A binder for the four-helix bundle copper-binding protein from Xanthomonadales faced a chemically mixed surface. The helices at this site exposed leucines, valines and alanines among charged and polar side chains, so the problem was to cover nonpolar surface without stranding a charge away from water or a partner.

Target sequence: MLRFLNPSPDTASARAVEACLRCYSTCMSAGLLPYRGVSEAWLDDEVRQLLIVTAELCKVTAKYLRTGNSQAGALCAVCADLCSECADACDARGGLTECARDCRLCTSRSRDVARM

Starting design, a 93-residue minibinder: KKVEDPKEIEEALDWINVAKRLLKNMAKKLVKRFGIKNGDKLVEKYMKEFNKLLEKAYKKYLETGDGEPSDIFMDIAEKQLAKFFEEIEKKLA

In silico complex, binder last:
């Protein structure tokens, strides 16, 4: 029972990479909308920059995981904290359901790696 | 070719702000996680160096128009993150 609650290192890393890349895609798409001419009042600058910063951290974290960088665990801990903050900001703003969901998944998967 | 379009300039400045926010947030969290003595001063020193690198890259981008702002400034951010990890490891050794 407990073994299924704590996935193996290879599985945890793979799940974290997937979550990070999904979170990157979702948050970057939302954060870049002003540059694509969509809605002038779409997001305030604070939420927009948080989405882009979070997306970029997820991209770097996935790179560290895929390349086997020895600092991946430490970066996952930071990534989980930032994704949690981003998810909360998305929920508080409203209308960012996919970003919040992907950030929370990324938080969970990154923490699984950071605890190892 | 010089970058003179206000929208291109605004985008470049936005990516610089993203890079600064990313690196500062990561550096602060890392020194706290590892209990680095005088971590705030280390982050401040690191960010001063980073800001100088960003300013140099920004001026080069404005003068040449070479590359994409996101690539330019995020590449610098990743390299500085790697250097910051090396410094943390040295302090923990």

Structures and binding outcomes alike came from a computer model's assessment of the interface, and none was measured. Each variant was made from the baseline, the best design up to that point, and compared with it. The starting design, which met the target through its own helices 1 and 3, was the first baseline.

## Variant 1: position 78

Changing E to R at position 78, in binder helix 3, made predicted binding weaker. The glutamate had rested against target V60 and formed a salt bridge with target K63. Arginine kept the V60 contact and paired with target E56 instead, but it also sat close to the positive charge of target K59. Binder W15 changed partners, and binder V18 lost touch with target V53. The new salt bridge probably failed to repay the lost one and the added repulsion.

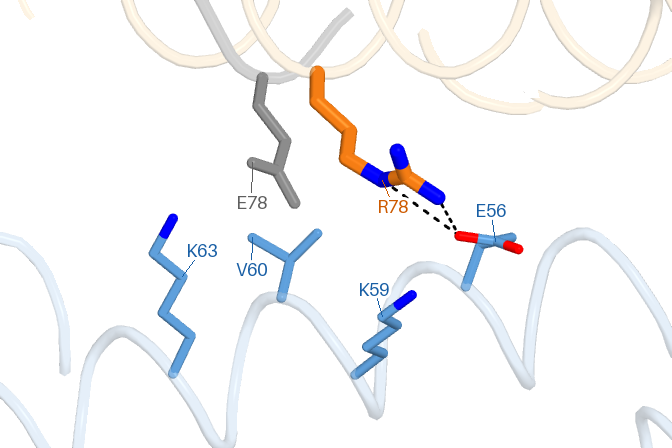
E to R at position 78, with the old side chain in gray, the new one in orange, and target E56, K59, V60 and K63 in blue. The close-ups each come from a single predicted structure, whose polar contacts are dashed; some don't hold up in repeat predictions, and the text doesn't count them.

## Variant 2: position 85

With F to S at position 85, further along helix 3, predicted binding was far weaker. The phenylalanine ring had lain against target Y64, Q71 and A74, and without it the binder could not be placed reliably. Serine is small and polar, so it presumably could not cover the same broad patch.

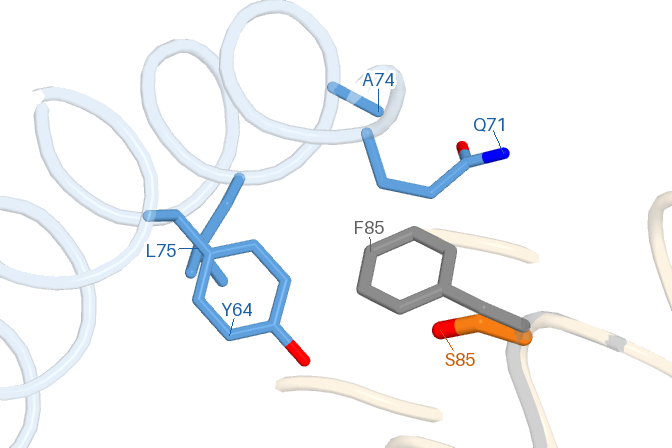
F to S at position 85, overlaid on the baseline pose near target Y64, Q71, A74 and L75.

## Variant 3: position 22

The mutation of L to E at position 22, in helix 1, led to much weaker predicted binding. Leucine had nestled against target V53 and L57, whereas the variant gave no trustworthy arrangement of the complex. A likely reason was the cost of stripping water from a carboxylate beside hydrocarbon side chains that offered nothing in exchange.

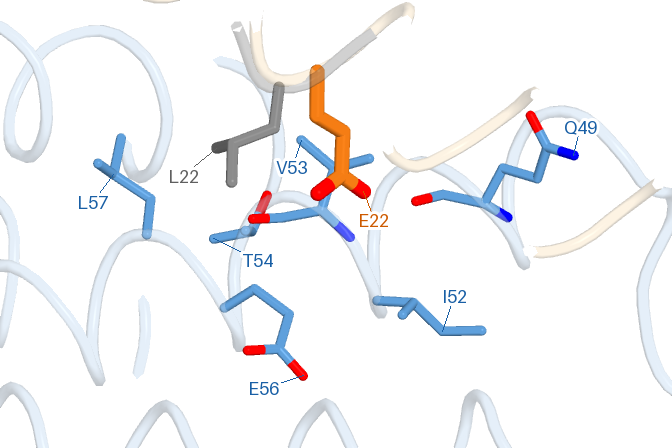
L to E at position 22, superimposed on the baseline pose, with target residues including V53, E56 and L57.

## Variant 4: position 34

Predicted binding became far weaker after F to V at position 34 in helix 1. The ring had touched target A74, and with valine the binder's placement was uncertain. Both side chains are hydrophobic, which pointed to size or shape: alanine protrudes so little that a partner may need a long reach to meet it.

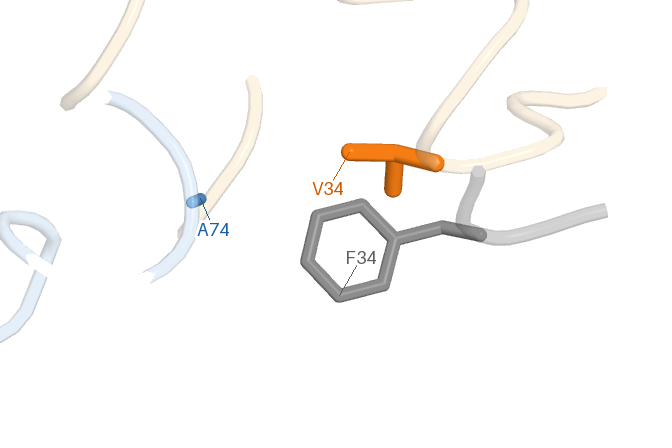
F to V at position 34, shown with target A74.

## Variant 5: position 11

E to S at position 11, toward the start of helix 1, left predicted binding much weaker. Glutamate had leaned on target Y35, but serine found no consistent partner. Binder D14 also lost its hydrogen bond to target Q49, and binder R21 lost both its salt bridge with target E46 and its contact with target L50. Serine may have been too short to reach the tyrosine, loosening this stretch of the interface.

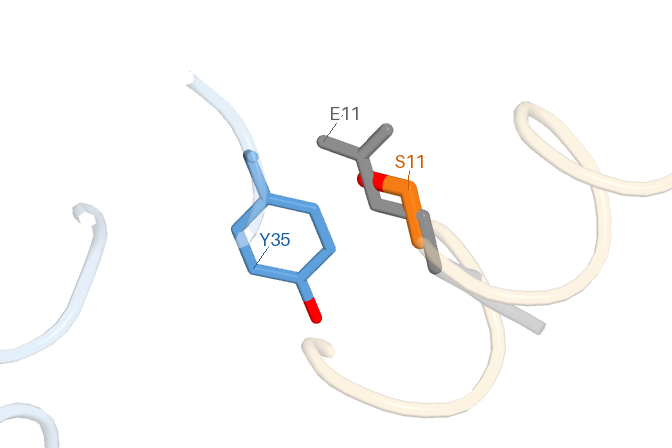
E to S at position 11, beside target Y35.

## Variant 6: position 22

For L to N at position 22, the result was far weaker predicted binding. No dependable complex emerged once the leucine facing target V53 and L57 was gone. Asparagine is neutral and close to leucine in size, so charge alone could not account for the losses at this position. Its polar amide was probably a poor match for the nonpolar patch.

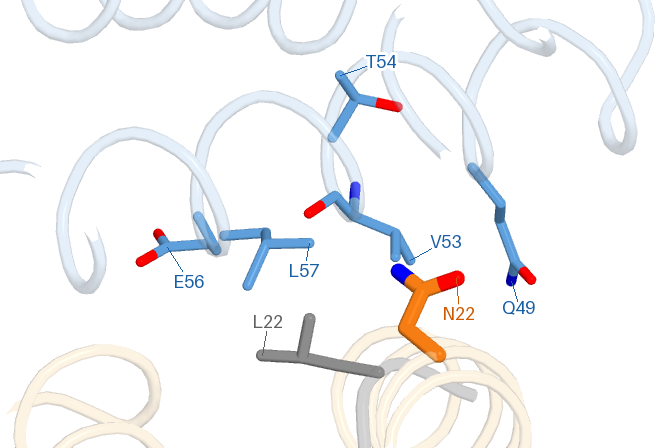
L to N at position 22, placed on the baseline pose near target V53, T54, E56 and L57.

## Variant 7: position 26

Mutating M to G at position 26 made predicted binding much weaker. From helix 1, methionine had spanned target L57 and V78, and the glycine variant had no well-defined position on the target. Glycine removes the side chain and also tends to destabilize helices, so either effect could have contributed.

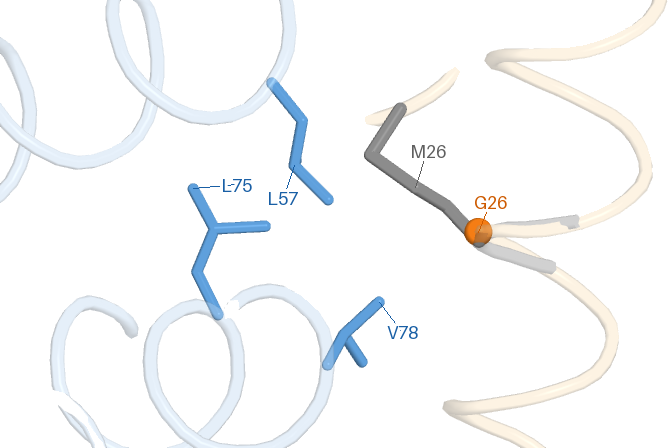
M to G at position 26, overlaid on the baseline pose with target L57, L75 and V78.

## Variant 8: position 89

E to P at position 89, late in helix 3, gave far weaker predicted binding. Glutamate had made a hydrogen bond to target Q71, while the variant could not be positioned with confidence. Proline cannot replace that bond and also lacks the backbone NH that a helix uses. The result may therefore have reflected a distorted helix as well as a missing contact.

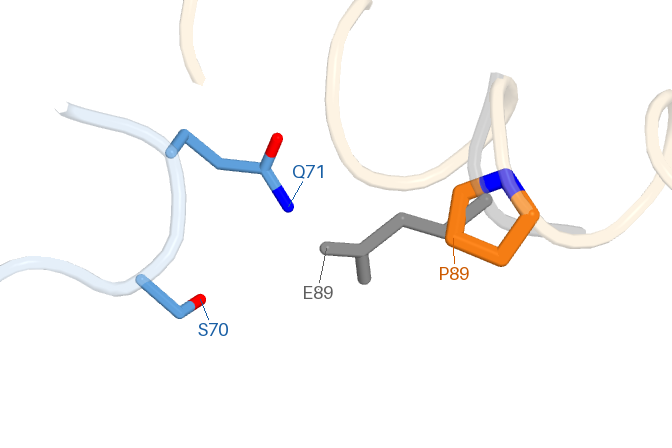
E to P at position 89, set on the baseline pose beside target S70 and Q71.

## Variant 9: position 22

Predicted binding was much weaker with L to H at position 22. Where leucine had fitted against target V53 and L57, histidine left the binding geometry unresolved. Its flat, polar ring apparently could not stand in for a branched hydrocarbon, despite having ample bulk.

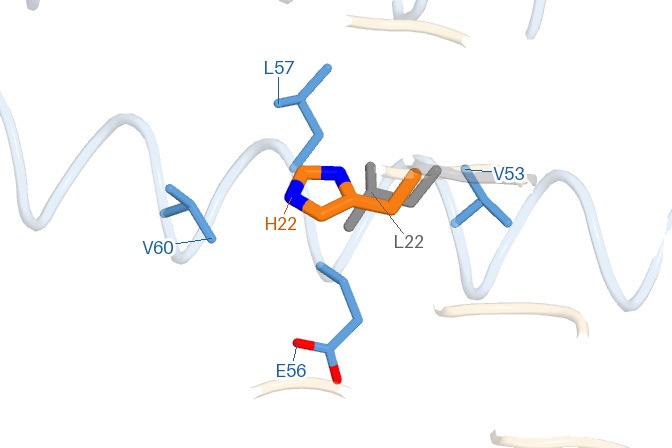
L to H at position 22, superimposed on the baseline pose with target V53, E56, L57 and V60.

## Variant 10: position 15

The change of W to A at position 15, in helix 1, produced far weaker predicted binding. Tryptophan had covered target M28, I52 and E56, whereas alanine held no lasting contact. The binder shifted on the target, and its E11 came away from target Y35. This suggested that the large indole ring helped set the binder's position as well as burying surface.

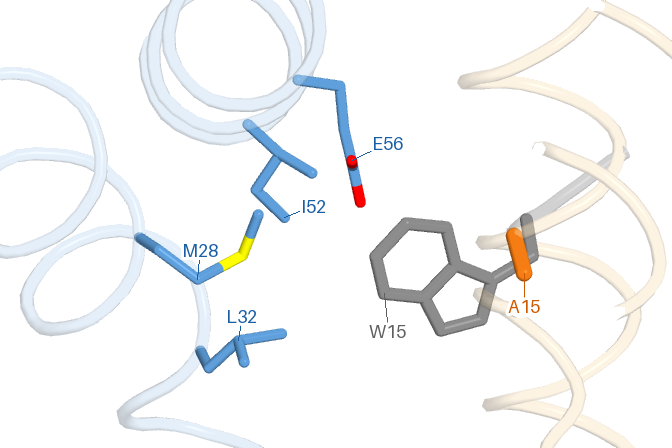
W to A at position 15, with target M28, L32, I52 and E56.

## Variant 11: position 22

After L to V at position 22, predicted binding was far weaker. Valine still touched target V53 but no longer reached target L57. Binder D14 lost its salt bridge to target R48 and its hydrogen bond to target Q49, and binder V18 slipped off target V53. Taken with the glutamate, asparagine and histidine variants, this implied that the position needed both nonpolar character and enough length. The starting design remained the baseline.

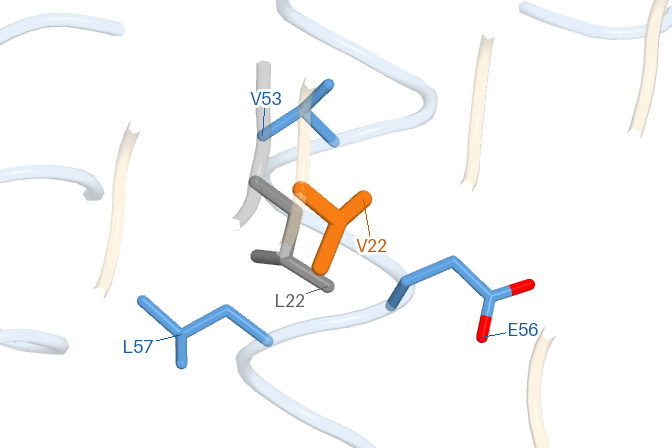
L to V at position 22, facing target V53, E56 and L57.

## Variant 12: position 18

Changing V to M at position 18, in helix 1, made predicted binding stronger. Methionine kept valine's contacts with target I52 and V53 and extended to target Q49. Binder W15 gained target L32 and Y35 while leaving target E56. Binder E78 settled against target K63, and binder D14 packed less against target Y35. The longer, flexible side chain probably filled the space better, and methionine also suits a helix better than valine does. This mutation was carried forward into the new baseline.

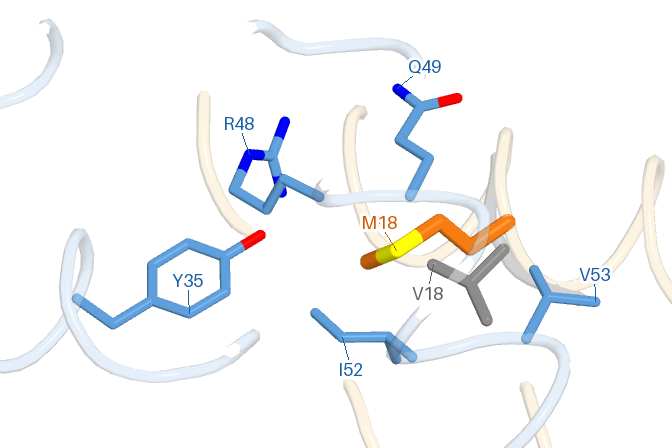
V to M at position 18, among target Y35, R48, Q49, I52 and V53.

## Variant 13: position 26

With M to I at position 26, predicted binding was stronger than that of the M18 baseline. Isoleucine touched target L57 and V78, just as methionine had, and binder W15 lost its contact with target Y35, so the contacts did not explain the gain. One possibility was that a stiffer side chain gave up less freedom on binding while still supplying the bulk that glycine had lacked. The baseline now carried both M18 and I26.

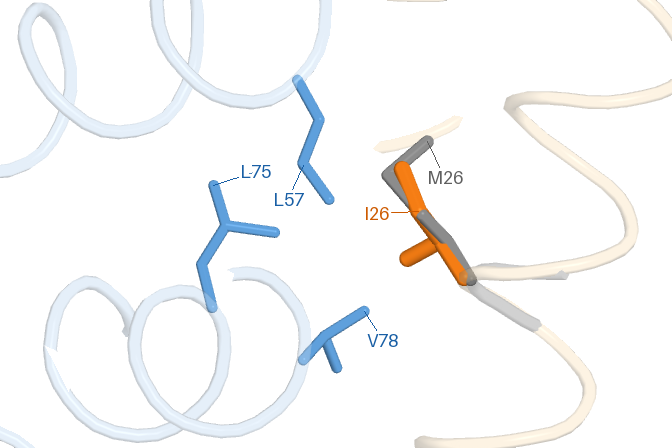
M to I at position 26, with target L57, L75 and V78.

## Variant 14: position 11

E to I at position 11 left predicted binding about the same. Isoleucine took over glutamate's contact with target Y35, and binder W15 regained its own contact with that tyrosine. Set beside the serine result, though on a different baseline, this suggested that reaching the ring mattered more than carrying a charge. The mutation was not kept.

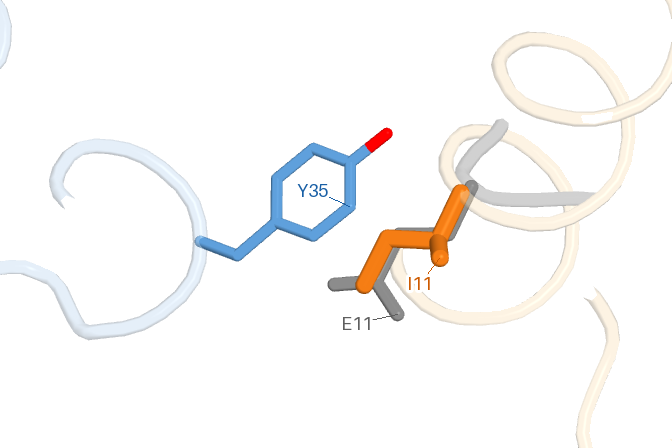
E to I at position 11, next to target Y35.

## Variant 15: position 11

Predicted binding was essentially unchanged by E to L at position 11. Leucine also rested on target Y35, and the other contacts held. The carbon portion of glutamate seemed to serve as well there as a fully hydrophobic side chain, and the baseline retained E11.

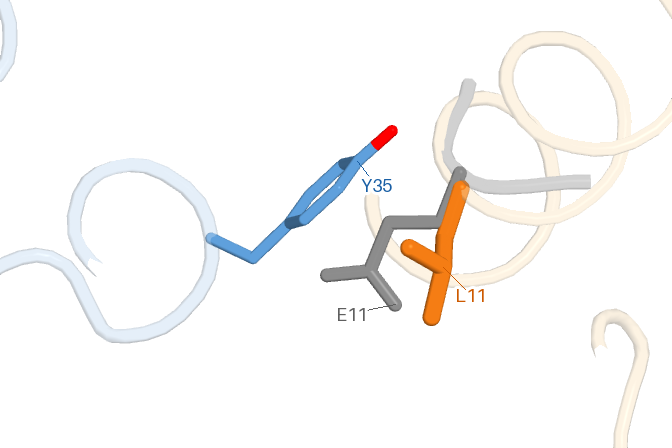
E to L at position 11, alongside target Y35.

## Variant 16: position 14

The mutation of D to F at position 14, in helix 1, made little difference to predicted binding. Aspartate had touched target Y35, hydrogen-bonded to it and to target Q49, and formed a salt bridge with target R48. Phenylalanine exchanged all of this for contact with target I52. Binder R21 gained target Q49, while binder E11, M18 and E78 lost their packing against target Y35, V53 and K63, respectively. Newly buried nonpolar surface may have offset the losses, since polar bonds must compete with water and can be worth less than they appear. The baseline kept D14.

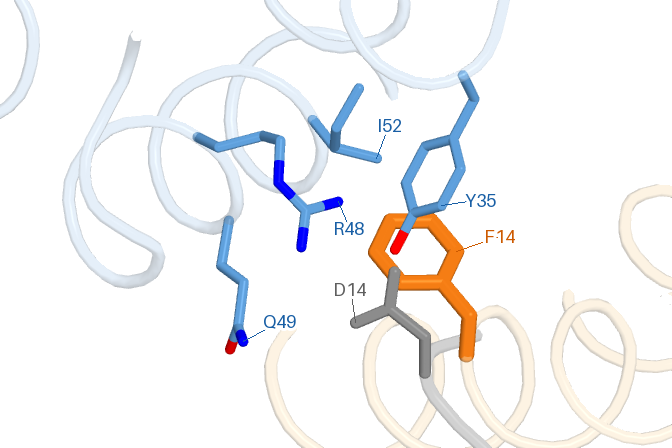
D to F at position 14, with target Y35, R48, Q49 and I52.

## The resulting design

The best design combined V to M at position 18 with M to I at position 26. Its predicted binding was far stronger than that of the starting design, and its interface was modelled with confidence.

Final sequence: KKVEDPKEIEEALDWINMAKRLLKNIAKKLVKRFGIKNGDKLVEKYMKEFNKLLEKAYKKYLETGDGEPSDIFMDIAEKQLAKFFEEIEKKLA

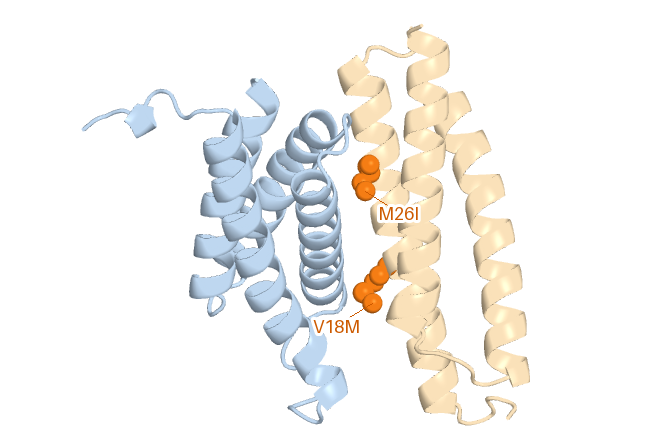
The whole final complex, with the target in pale blue, the binder in pale orange, and binder M18 and I26 as orange spheres.

## What the target asked of a binder

The predictions favored a well-fitted hydrophobic stripe along binder helix 1. It comprised a large aromatic at position 15 against target M28 and I52, methionine at 18 across target Q49, I52 and V53, leucine at 22 reaching both target V53 and L57, and isoleucine at 26 against target L57 and V78. Phenylalanines at binder positions 34 and 85 were preferred around target A74 over the smaller residues tried.

Among the binder's polar positions, the predictions favored glutamate over arginine at 78, near target K63, and glutamate over proline at 89, facing target Q71. Position 11 accepted charged or nonpolar side chains that reached target Y35, and position 14 accepted aspartate or phenylalanine. The changes to avoid, by these predictions, were shrinking the hydrophobic side chains or position 11, placing a polar group at 22, bringing positive charge near target K59, and putting glycine or proline into the contacting helices.